Q: The target is transcription factor Adf-1-like from Liolophura japonica, with this sequence: MPGQWSTEEIKQLICEVEERPTLWNVLVDEYRDRVKKSDSWKQVAEALNKEQCEVEKKFHTLRTQYAAEVKAEEKRKSGSEGVVKKSKWQYMEALSFVGAGMKKRQGSSSEVGPLYAC

The starting minibinder is: QSLAEIEYNFNSGEFARLYFELQQALLENDEEKVQQLAEEFKQAMIESAEEEEYPEDFIEDQERISLDDYREIMQNKVDDYLEQLQEYEEQQ

The two are predicted to dock like this:
Amino acid sequence: MPGQWSTEEIKQLICEVEERPTLWNVLVDEYRDRVKKSDSWKQVAEALNKEQCEVEKKFHTLRTQYAAEVKAEEKRKSGSEGVVKKSKWQYMEALSFVGAGMKKRQGSSSEVGPLYAC
Amino acid sequence: QSLAEIEYNFNSGEFARLYFELQQALLENDEEKVQQLAEEFKQAMIESAEEEEYPEDFIEDQERISLDDYREIMQNKVDDYLEQLQEYEEQQ
């Protein structure tokens, strides 16, 4: 069926995007360069043997769901139980680099570990 | 994983009402309500992204994501919840 994405294709998409900080890291200059960003999306599309618009759209959907899961986690911190419950969405951990890239450093730790890699 | 944790995770998030109402609309085969809920989810995501000061290109992406895609996001959340309940019941 057109437009269907397998779990393995989604995992590959996430890995390919993470390897290209131009697509997600607001701290790199190229993030604001639309030509270089489009070239990076083209490379992702080629790696997945899919159309560029298709991979862009799918990743935007994943990023939207990630943002919703982050917001849900934040709301749960104010719950009466006092226990923070992490999202159980299967892509939550793999997409964690998106959280770092979508928000500027605010109250950031001085410790930065290696970026998640496939 | 306890039943209380499964219920808390589903019922306590920012968008929990929308997920709950989608579950009910699906049970009733109310496609008009499903489309209405997808539109509400889209608007809620835009408002949340503006409040959290997300990058402008993230907000612009919300215009390119179709209502069917928003429905799929909510559907995945409902399906994950039902799967967790089924697994819990099978472990009893």
């Amino acid at each position: 069926m057109p437009g269907q994405w397998s779990t393995e294709e989604i995992k590959q998409l996430i890995c390919e995007v993470e390897e290209r900080p131009t697509l997600w890291n607001v701290l790199v200059d190229e993030y604001r360069d639309r030509v270089k960003k489009s070239d990076s999306w083209k490379q992702v599309a080629e790696a997945l043997n899919k159309e560029q618009c298709e991979v862009e759209k799918k990743f935007h959907t994943l990023r939207t769901q990630y943002a919703a899961e982050v917001k849900a986690e934040e709301k749960r911190k104010s719950g009466s139980e006092g226990v923070v419950k992490k999202s159980k969405w299967q892509y939550m951990e793999a997409l964690s680099f998106v959280g770092a890239g979508m928000k500027k450093r605010q109250g950031s730790s001085s410790e930065v570990g290696p970026l998640y890699a496939c | 994983q306890s039943l209380a944790e499964i219920e808390y995770n589903f019922n306590s998030g920012e968008f929990a009402r929308l997920y709950f109402e989608l579950q009910q609309a699906l049970l009733e085969n109310d496609e008009e309500k499903v489309q209405q809920l997808a539109e509400e989810f889209k608007q809620a995501m835009i408002e949340s992204a503006e409040e959290e000061e997300y990058p402008e290109d993230f907000i612009e992406d919300q215009e390119r994501i179709s209502l069917d895609d928003y429905r799929e996001i909510m559907q995945n959340k409902v399906d994950d919840y039902l799967e967790q309940l089924q697994e819990y019941e099978e472990q009893q």

A: Every structure and every change in binding described here is a prediction, not a measurement.

Q: The first step puts glutamine in place of the binder's Tyr70, in helix 5. What happens?

A: It is predicted to impair binding severely. Tyr70 only grazes the target's Thr64, yet with glutamine the binder can no longer be placed reliably on the target. So small a contact does not explain the loss; perhaps the ring supports the binder's own fold. The starting design remains the template, the best design so far, on which each step builds.

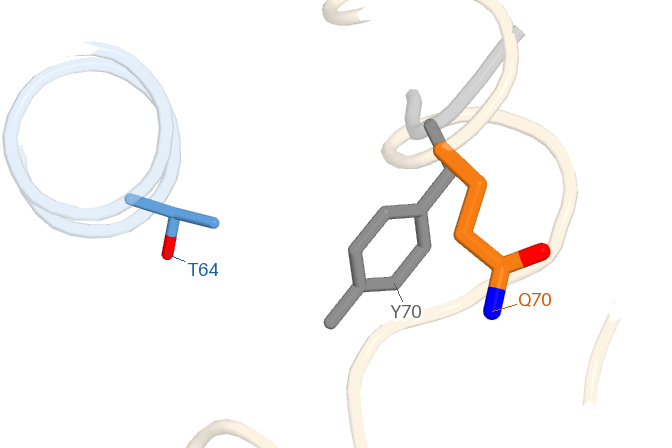
Glutamine in place of Tyr70 near target Thr64, with the old side chain gray, the new one orange and the target's residues blue. Throughout, dashed lines are the polar contacts of just the one model drawn; some don't hold up in repeat predictions, and the text doesn't count them.

Q: What about aspartate in place of Glu51, in the binder's helix 3?

A: Predicted binding is about the same, so the template stays. Glu51 forms a salt bridge with the target's Lys71, while the shorter aspartate has no lasting contact. That bridge appears dispensable.

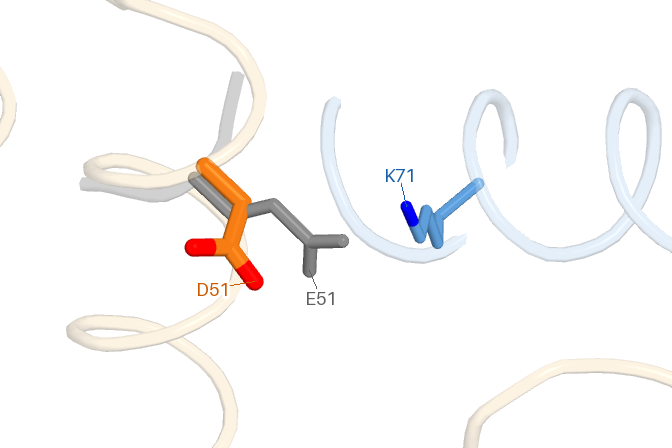
Aspartate in place of Glu51, with target Lys71.

Q: And glutamate in place of Asp57, in helix 4?

A: The complex is predicted to be about as stable as before, and Asp57 is retained. Either acid rests against the target's Tyr31, hydrogen-bonds to it and pairs with its Lys37, so this template seems to accommodate the extra length.

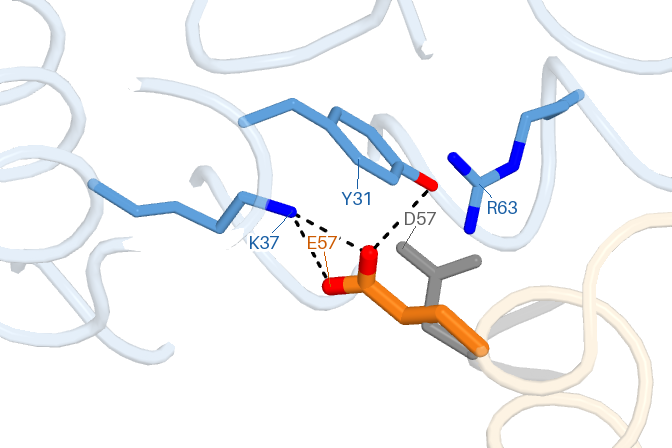
Glutamate in place of Asp57, with target Tyr31, Lys37 and Arg63.

Q: How does tyrosine fare in place of Ile73, in helix 5?

A: It is predicted to destabilize the complex and is not kept. Isoleucine nestles against the target's Thr61, Thr64 and Gln65. Tyrosine keeps Gln65 but trades the threonines for Ala68 and Glu69, hydrogen-bonding to the latter. The binder's Glu52 and Tyr54 also lose hold of target Lys103. A compact aliphatic side chain probably fits this stretch of target helix better than a long aromatic one.

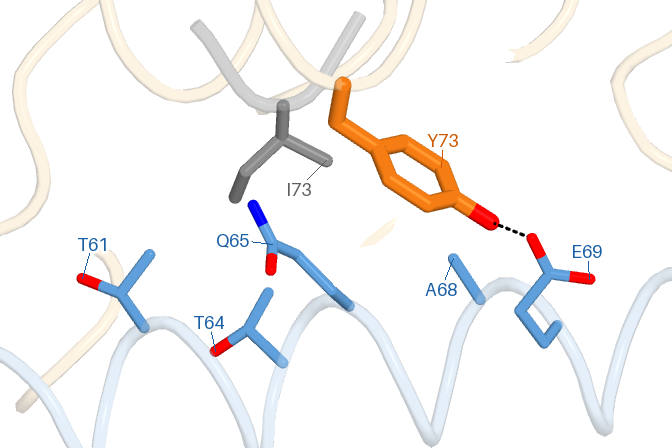
Tyrosine in place of Ile73, with target Thr61, Thr64, Gln65, Ala68 and Glu69.

Q: Farther along that helix, what does arginine do in place of Gln84?

A: It leaves predicted binding essentially unchanged, and the template stands. Glutamine has no stable contact, and arginine only brushes the target's Ser87 and Lys88. Elsewhere, salt bridges form to target Lys71 and Arg63 while a hydrogen bond to Arg76 disappears, with no evident net benefit.

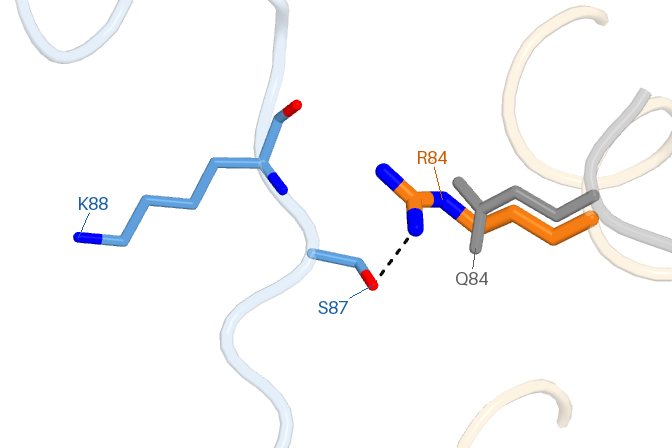
Arginine in place of Gln84, with target Ser87 and Lys88.

Q: The next step combines lysine in place of Tyr8, in helix 1, with glutamate in place of Gly13, in the following loop. What is the result?

A: The pair is predicted to impair binding and is dropped. Tyr8 lies against the target's Arg76 and hydrogen-bonds to its backbone; lysine does neither. Where Gly13 hardly meets the target, glutamate pairs with Arg76 but also approaches the like-charged target Glu69. Lost aromatic packing or charge repulsion could be responsible, but the mutations are not tested separately.

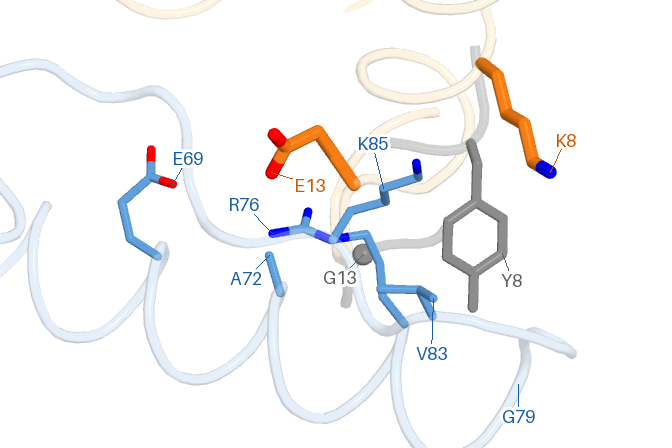
Lysine in place of Tyr8 and glutamate in place of Gly13, with target residues including Glu69, Ala72 and Arg76.

Q: What about serine in place of Phe20, in helix 2, with leucine in place of Ile65, in the loop after helix 4?

A: Together they are predicted to stabilize the complex greatly, and this design becomes the template. Binder position 20 has no persistent target contact before or after, and leucine leans on the target's His60 as isoleucine does. Binder Asp69 gains packing against target Lys57, while binder Phe58 loses it against Thr64. These modest shifts do not explain so large a gain, and neither mutation can be credited alone.

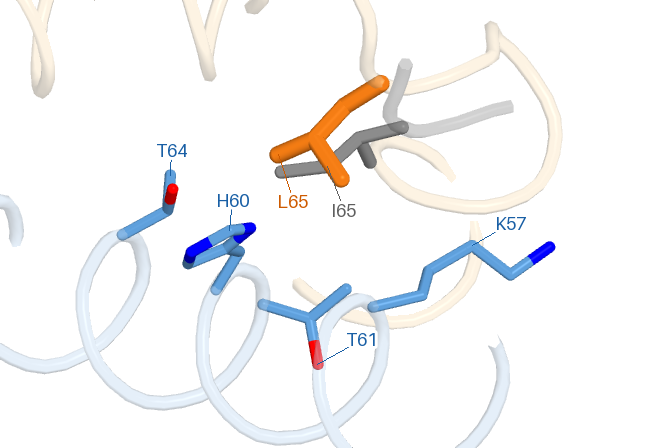
Leucine in place of Ile65, with target Lys57, His60, Thr61 and Thr64.

Q: What does tryptophan do in place of Glu52, in the loop after helix 3?

A: It is predicted to improve binding, and joins Ser20 and Leu65 in the template. Glutamate pairs with the target's Lys71 but sits near its negative Glu74. Tryptophan spreads across target Val70, Lys71, Glu74, Lys103 and Lys104, and its backbone hydrogen-bonds to Arg105, as do the backbones of binder Ala49 and Glu50. The likely advantage is that a repulsion disappears and a broad ring covers the nonpolar stems of those charged side chains.

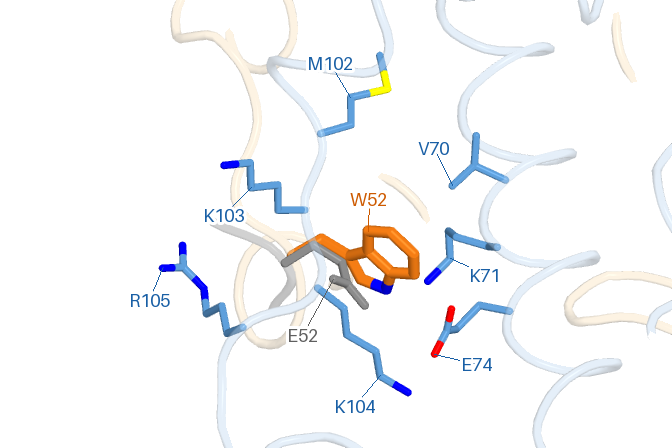
Tryptophan in place of Glu52, with target Val70, Lys71, Glu74 and Met102 through Arg105.

Q: And glutamine in place of Asp80, in helix 5?

A: No real change in binding is predicted, so it is not adopted. Glutamine settles against the target's Trp89, which aspartate only skims, but the closer contact seems to add little.

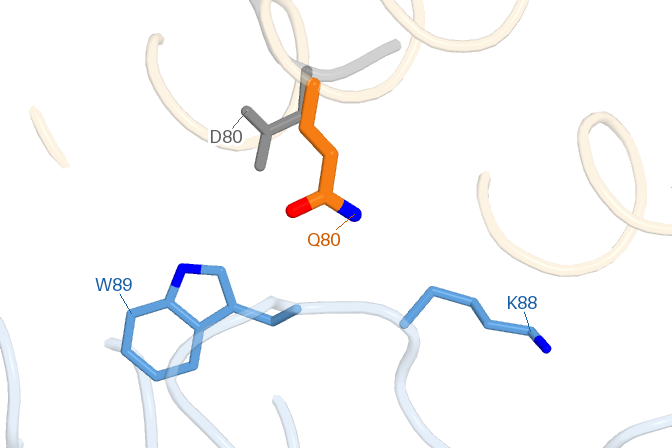
Glutamine in place of Asp80, with target Lys88 and Trp89.

Q: What happens with glutamate in place of both Asp57, in helix 4, and Asp69, in helix 5?

A: This is predicted to destabilize the complex greatly, and both aspartates stay. In the current template, Asp57 forms salt bridges with the target's Lys37 and Arg63. Glutamate loses the Arg63 bridge and a backbone hydrogen bond to target Tyr31. Glu69 on the binder preserves the bridge to target Lys57 but leaves Thr61. Binder residues 49 to 51 also lose their backbone bonds to target Arg105. The charges are unchanged, so side-chain length is the likely problem.

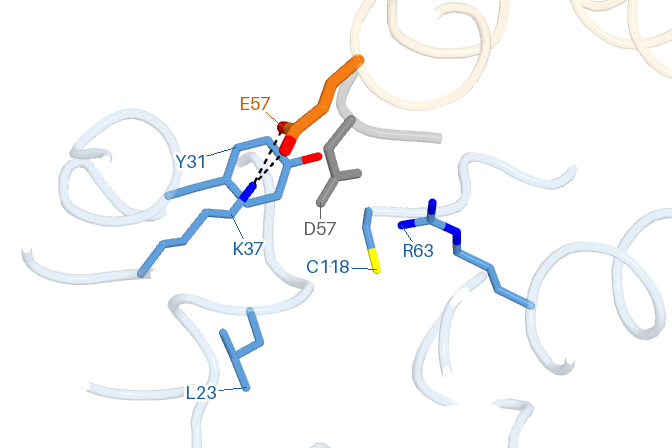
Glutamate in place of Asp57, with target residues including Tyr31, Lys37 and Arg63.

Q: What if glutamate in place of Asp57 is the only mutation on this template?

A: It is predicted to impair binding, though less than the pair, and is set aside. Glutamate still touches the target's Tyr31 and Arg63, but the salt bridges to Lys37 and Arg63 are gone. The same mutation is neutral in the starting design, perhaps because Asp57 there lacks the Arg63 bridge and the backbone bond to Tyr31, and so has less to lose.

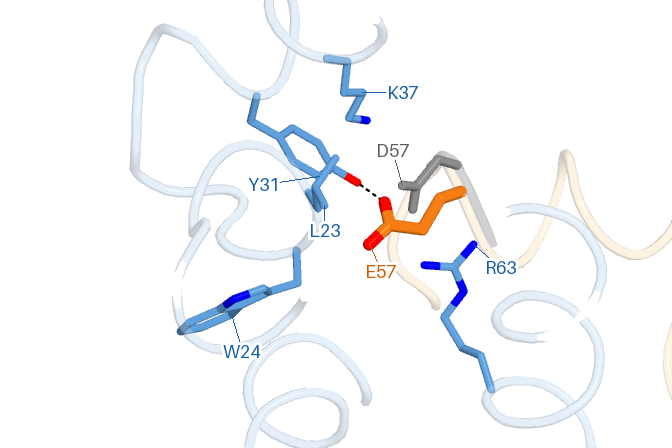
Glutamate in place of Asp57, with target Leu23, Trp24, Tyr31, Lys37 and Arg63.

Q: How about aspartate in place of Ser48, in helix 3?

A: The mutation is predicted to destabilize the complex, so serine remains. Both residues lie against the target's Lys71, and aspartate even adds a salt bridge, so the contacts do not account for the result. Possibly, drawing a charged group out of water here costs more than the bridge repays.

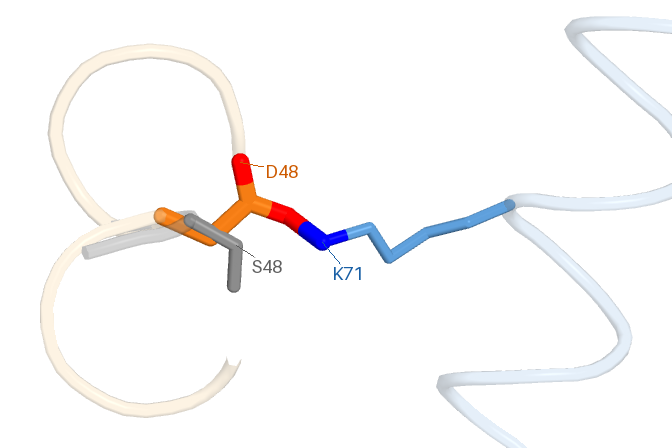
Aspartate in place of Ser48, with target Lys71.

Q: What comes of methionine in place of the loop residue Gly13, together with glutamate in place of Asp57?

A: They are predicted to impair binding severely, and neither is kept. Glycine lightly touches the target's Ala72 and Lys75, whereas methionine finds no lasting partner. Glu57 again lacks both salt bridges, and binder Asn9 and Ser12 lose their hydrogen bonds to target Arg76. The loss exceeds that with Glu57 alone, suggesting that methionine disturbs a loop shape that glycine allows.

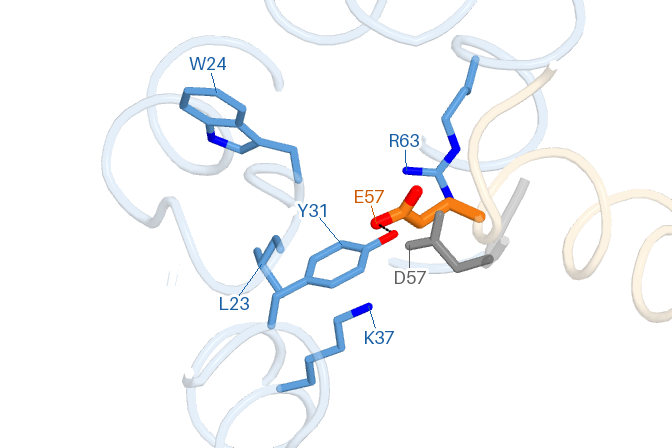
Glutamate in place of Asp57, shown among target Leu23, Trp24, Tyr31, Lys37 and Arg63.

Q: And aspartate in place of Ser48 combined with glutamate in place of Asp57?

A: Like each mutation alone, the combination is predicted to destabilize the complex, and the template is unchanged. Asp48 again adds a bridge to the target's Lys71. Glu57 keeps the bridge to target Lys37 this time, but not the one to Arg63. Neither appears to compensate for the other.

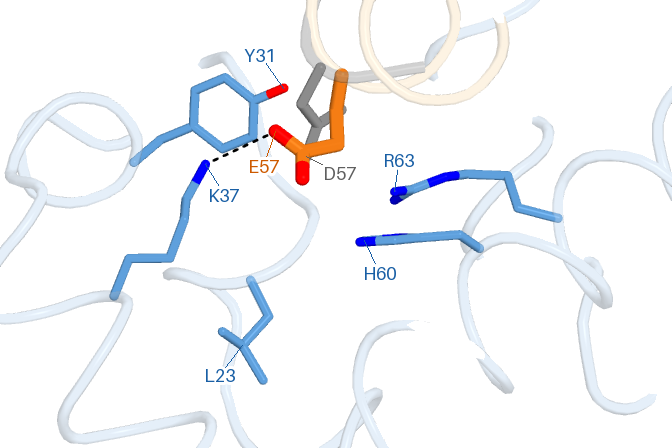
Glutamate in place of Asp57, with target Leu23, Tyr31, Lys37, His60 and Arg63.

Q: What about lysine in place of Glu50, in helix 3, with serine in place of Asp61, in helix 4?

A: This step is predicted to impair binding and is not carried forward. Glu50's backbone bond to the target's Arg105 is lost, along with Asp61's contacts with target His60 and Arg63. The binder sits differently altogether, leaving Ser61 in faint contact with target Glu69, Ala72 and Arg76. Either mutation, or both, could drive that move.

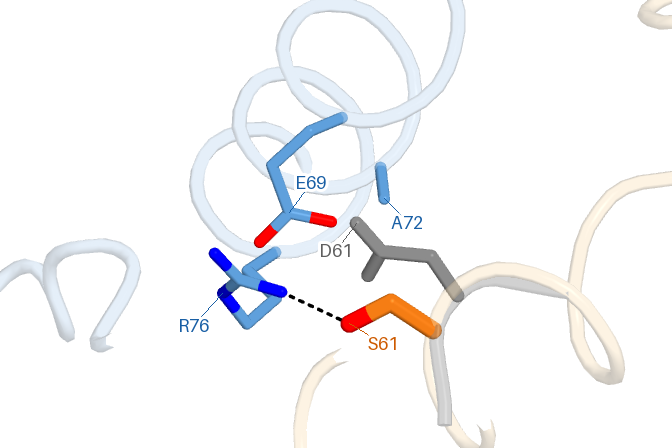
Serine in place of Asp61, with the old binder laid onto the new pose beside target Glu69, Ala72 and Arg76.

Q: What does asparagine alone do in place of Asp61?

A: Predicted stability holds about level, and the template keeps aspartate. Asparagine preserves the packing and hydrogen bond with the target's His60 but gives up the salt bridge to Arg63. A negative charge therefore seems optional at this position.

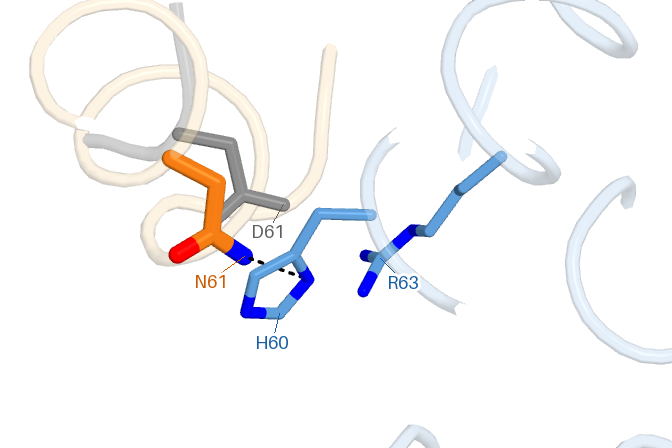
Asparagine in place of Asp61, with target His60 and Arg63.

Q: And aspartate in place of Glu5, in helix 1?

A: Binding is predicted to stay much the same, so Glu5 remains. Aspartate pairs with the target's Lys85, where glutamate has no regular partner. A salt bridge to a target loop may be worth little if the loop is mobile and exposed to water.

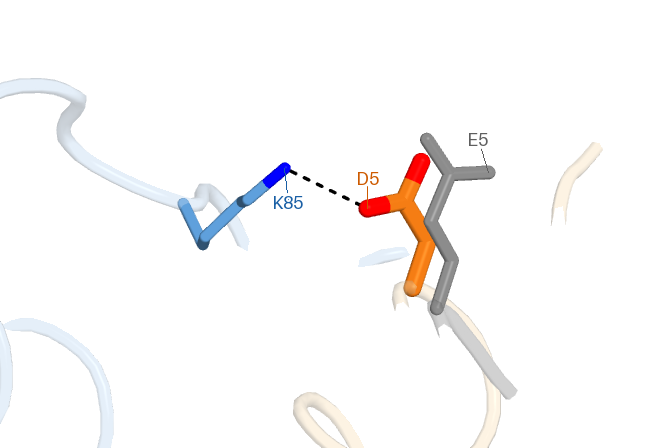
Aspartate in place of Glu5, with target Lys85.

Q: What happens with serine in place of both Tyr54 and Leu65, in the loops flanking helix 4?

A: The two are predicted to destabilize the complex and are discarded. Tyr54 rests on the target's Met102 and Leu65 on its His60, while neither serine holds a contact. Binder Trp52 also slips off target Glu74 and Lys103. Small polar side chains probably cannot replace this packing, though each mutation's share is unknown.

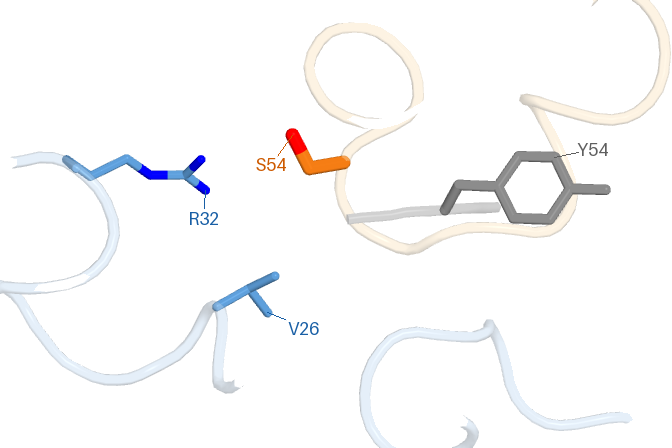
Serine in place of Tyr54, with the old binder laid onto the new pose beside target Val26 and Arg32.

Q: How about tryptophan in place of the loop residue Phe15, with lysine in place of Glu50?

A: That pairing is predicted to impair binding, so the template stands. Tryptophan keeps phenylalanine's contacts with the target's Ala68 and Lys71 and adds a hydrogen bond to the Ala68 backbone. However, binder residues 49 to 51 lose their backbone bonds to target Arg105. Both designs with Lys50 lose that position's bond, which hints at repulsion from the arginine, but Lys50 is never tested alone.

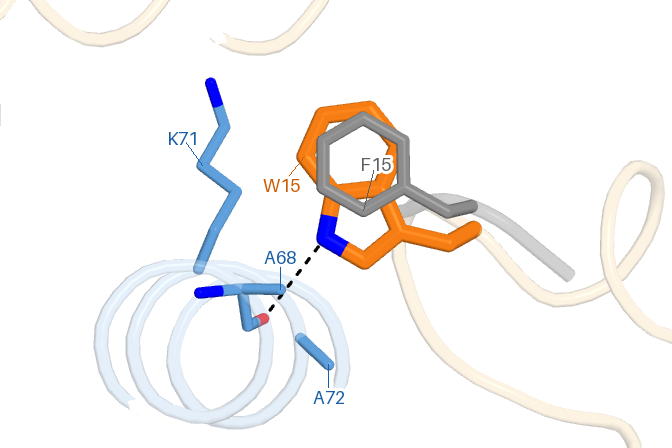
Tryptophan in place of Phe15, with target Ala68, Lys71 and Ala72.

Q: Which design comes out best overall?

A: The one with serine in place of Phe20, tryptophan in place of Glu52 and leucine in place of Ile65. Together these are predicted to improve binding greatly over the start, and the interface is modelled with confidence. Its sequence is: QSLAEIEYNFNSGEFARLYSELQQALLENDEEKVQQLAEEFKQAMIESAEEWEYPEDFIEDQERLSLDDYREIMQNKVDDYLEQLQEYEEQQ

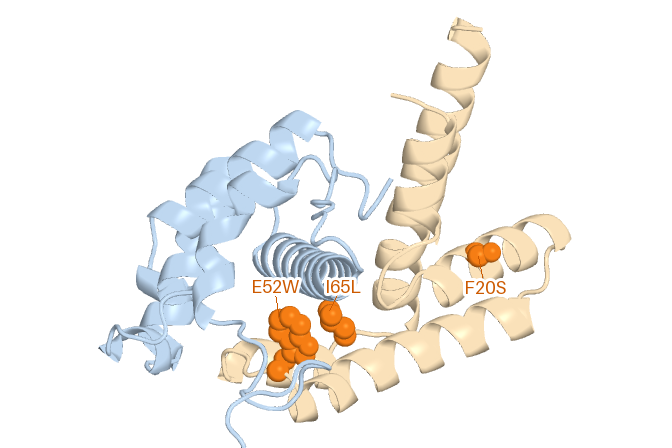
The whole final complex, with the target pale blue, the binder pale orange and the side chains that differ from the start as orange spheres.

Q: So what does this target want from a binder?

A: The predictions favor nonpolar packing along the target helix that runs through His60 and Lys71. That means a broad aromatic at binder position 52, between this helix and the target's Lys103 and Lys104, and a compact aliphatic such as isoleucine at 73. Leucine at 65, against target His60, is favored together with serine at 20, although their contributions are unresolved. In the final model, the binder's Phe15, Tyr54 and Phe58 supply further aromatic packing, and its backbone from 49 to 52 holds target Arg105.

Among polar contacts, the predictions favor a short acid at binder position 57, where aspartate engages the target's Tyr31, Lys37 and Arg63. Position 61 accepts aspartate or asparagine, both hydrogen-bonding to target His60. Added salt bridges are no guarantee of better predicted binding, despite the target's many positive charges.

The predictions argue against glutamine at binder position 70, tyrosine at 73, aspartate at 48 and, in the improved template, glutamate at 57. With less certainty, because those mutations come in pairs, they also favor keeping the binder's Tyr8, Gly13 and Asp69, and avoiding lysine at 50 and serine at 54, 61 or 65.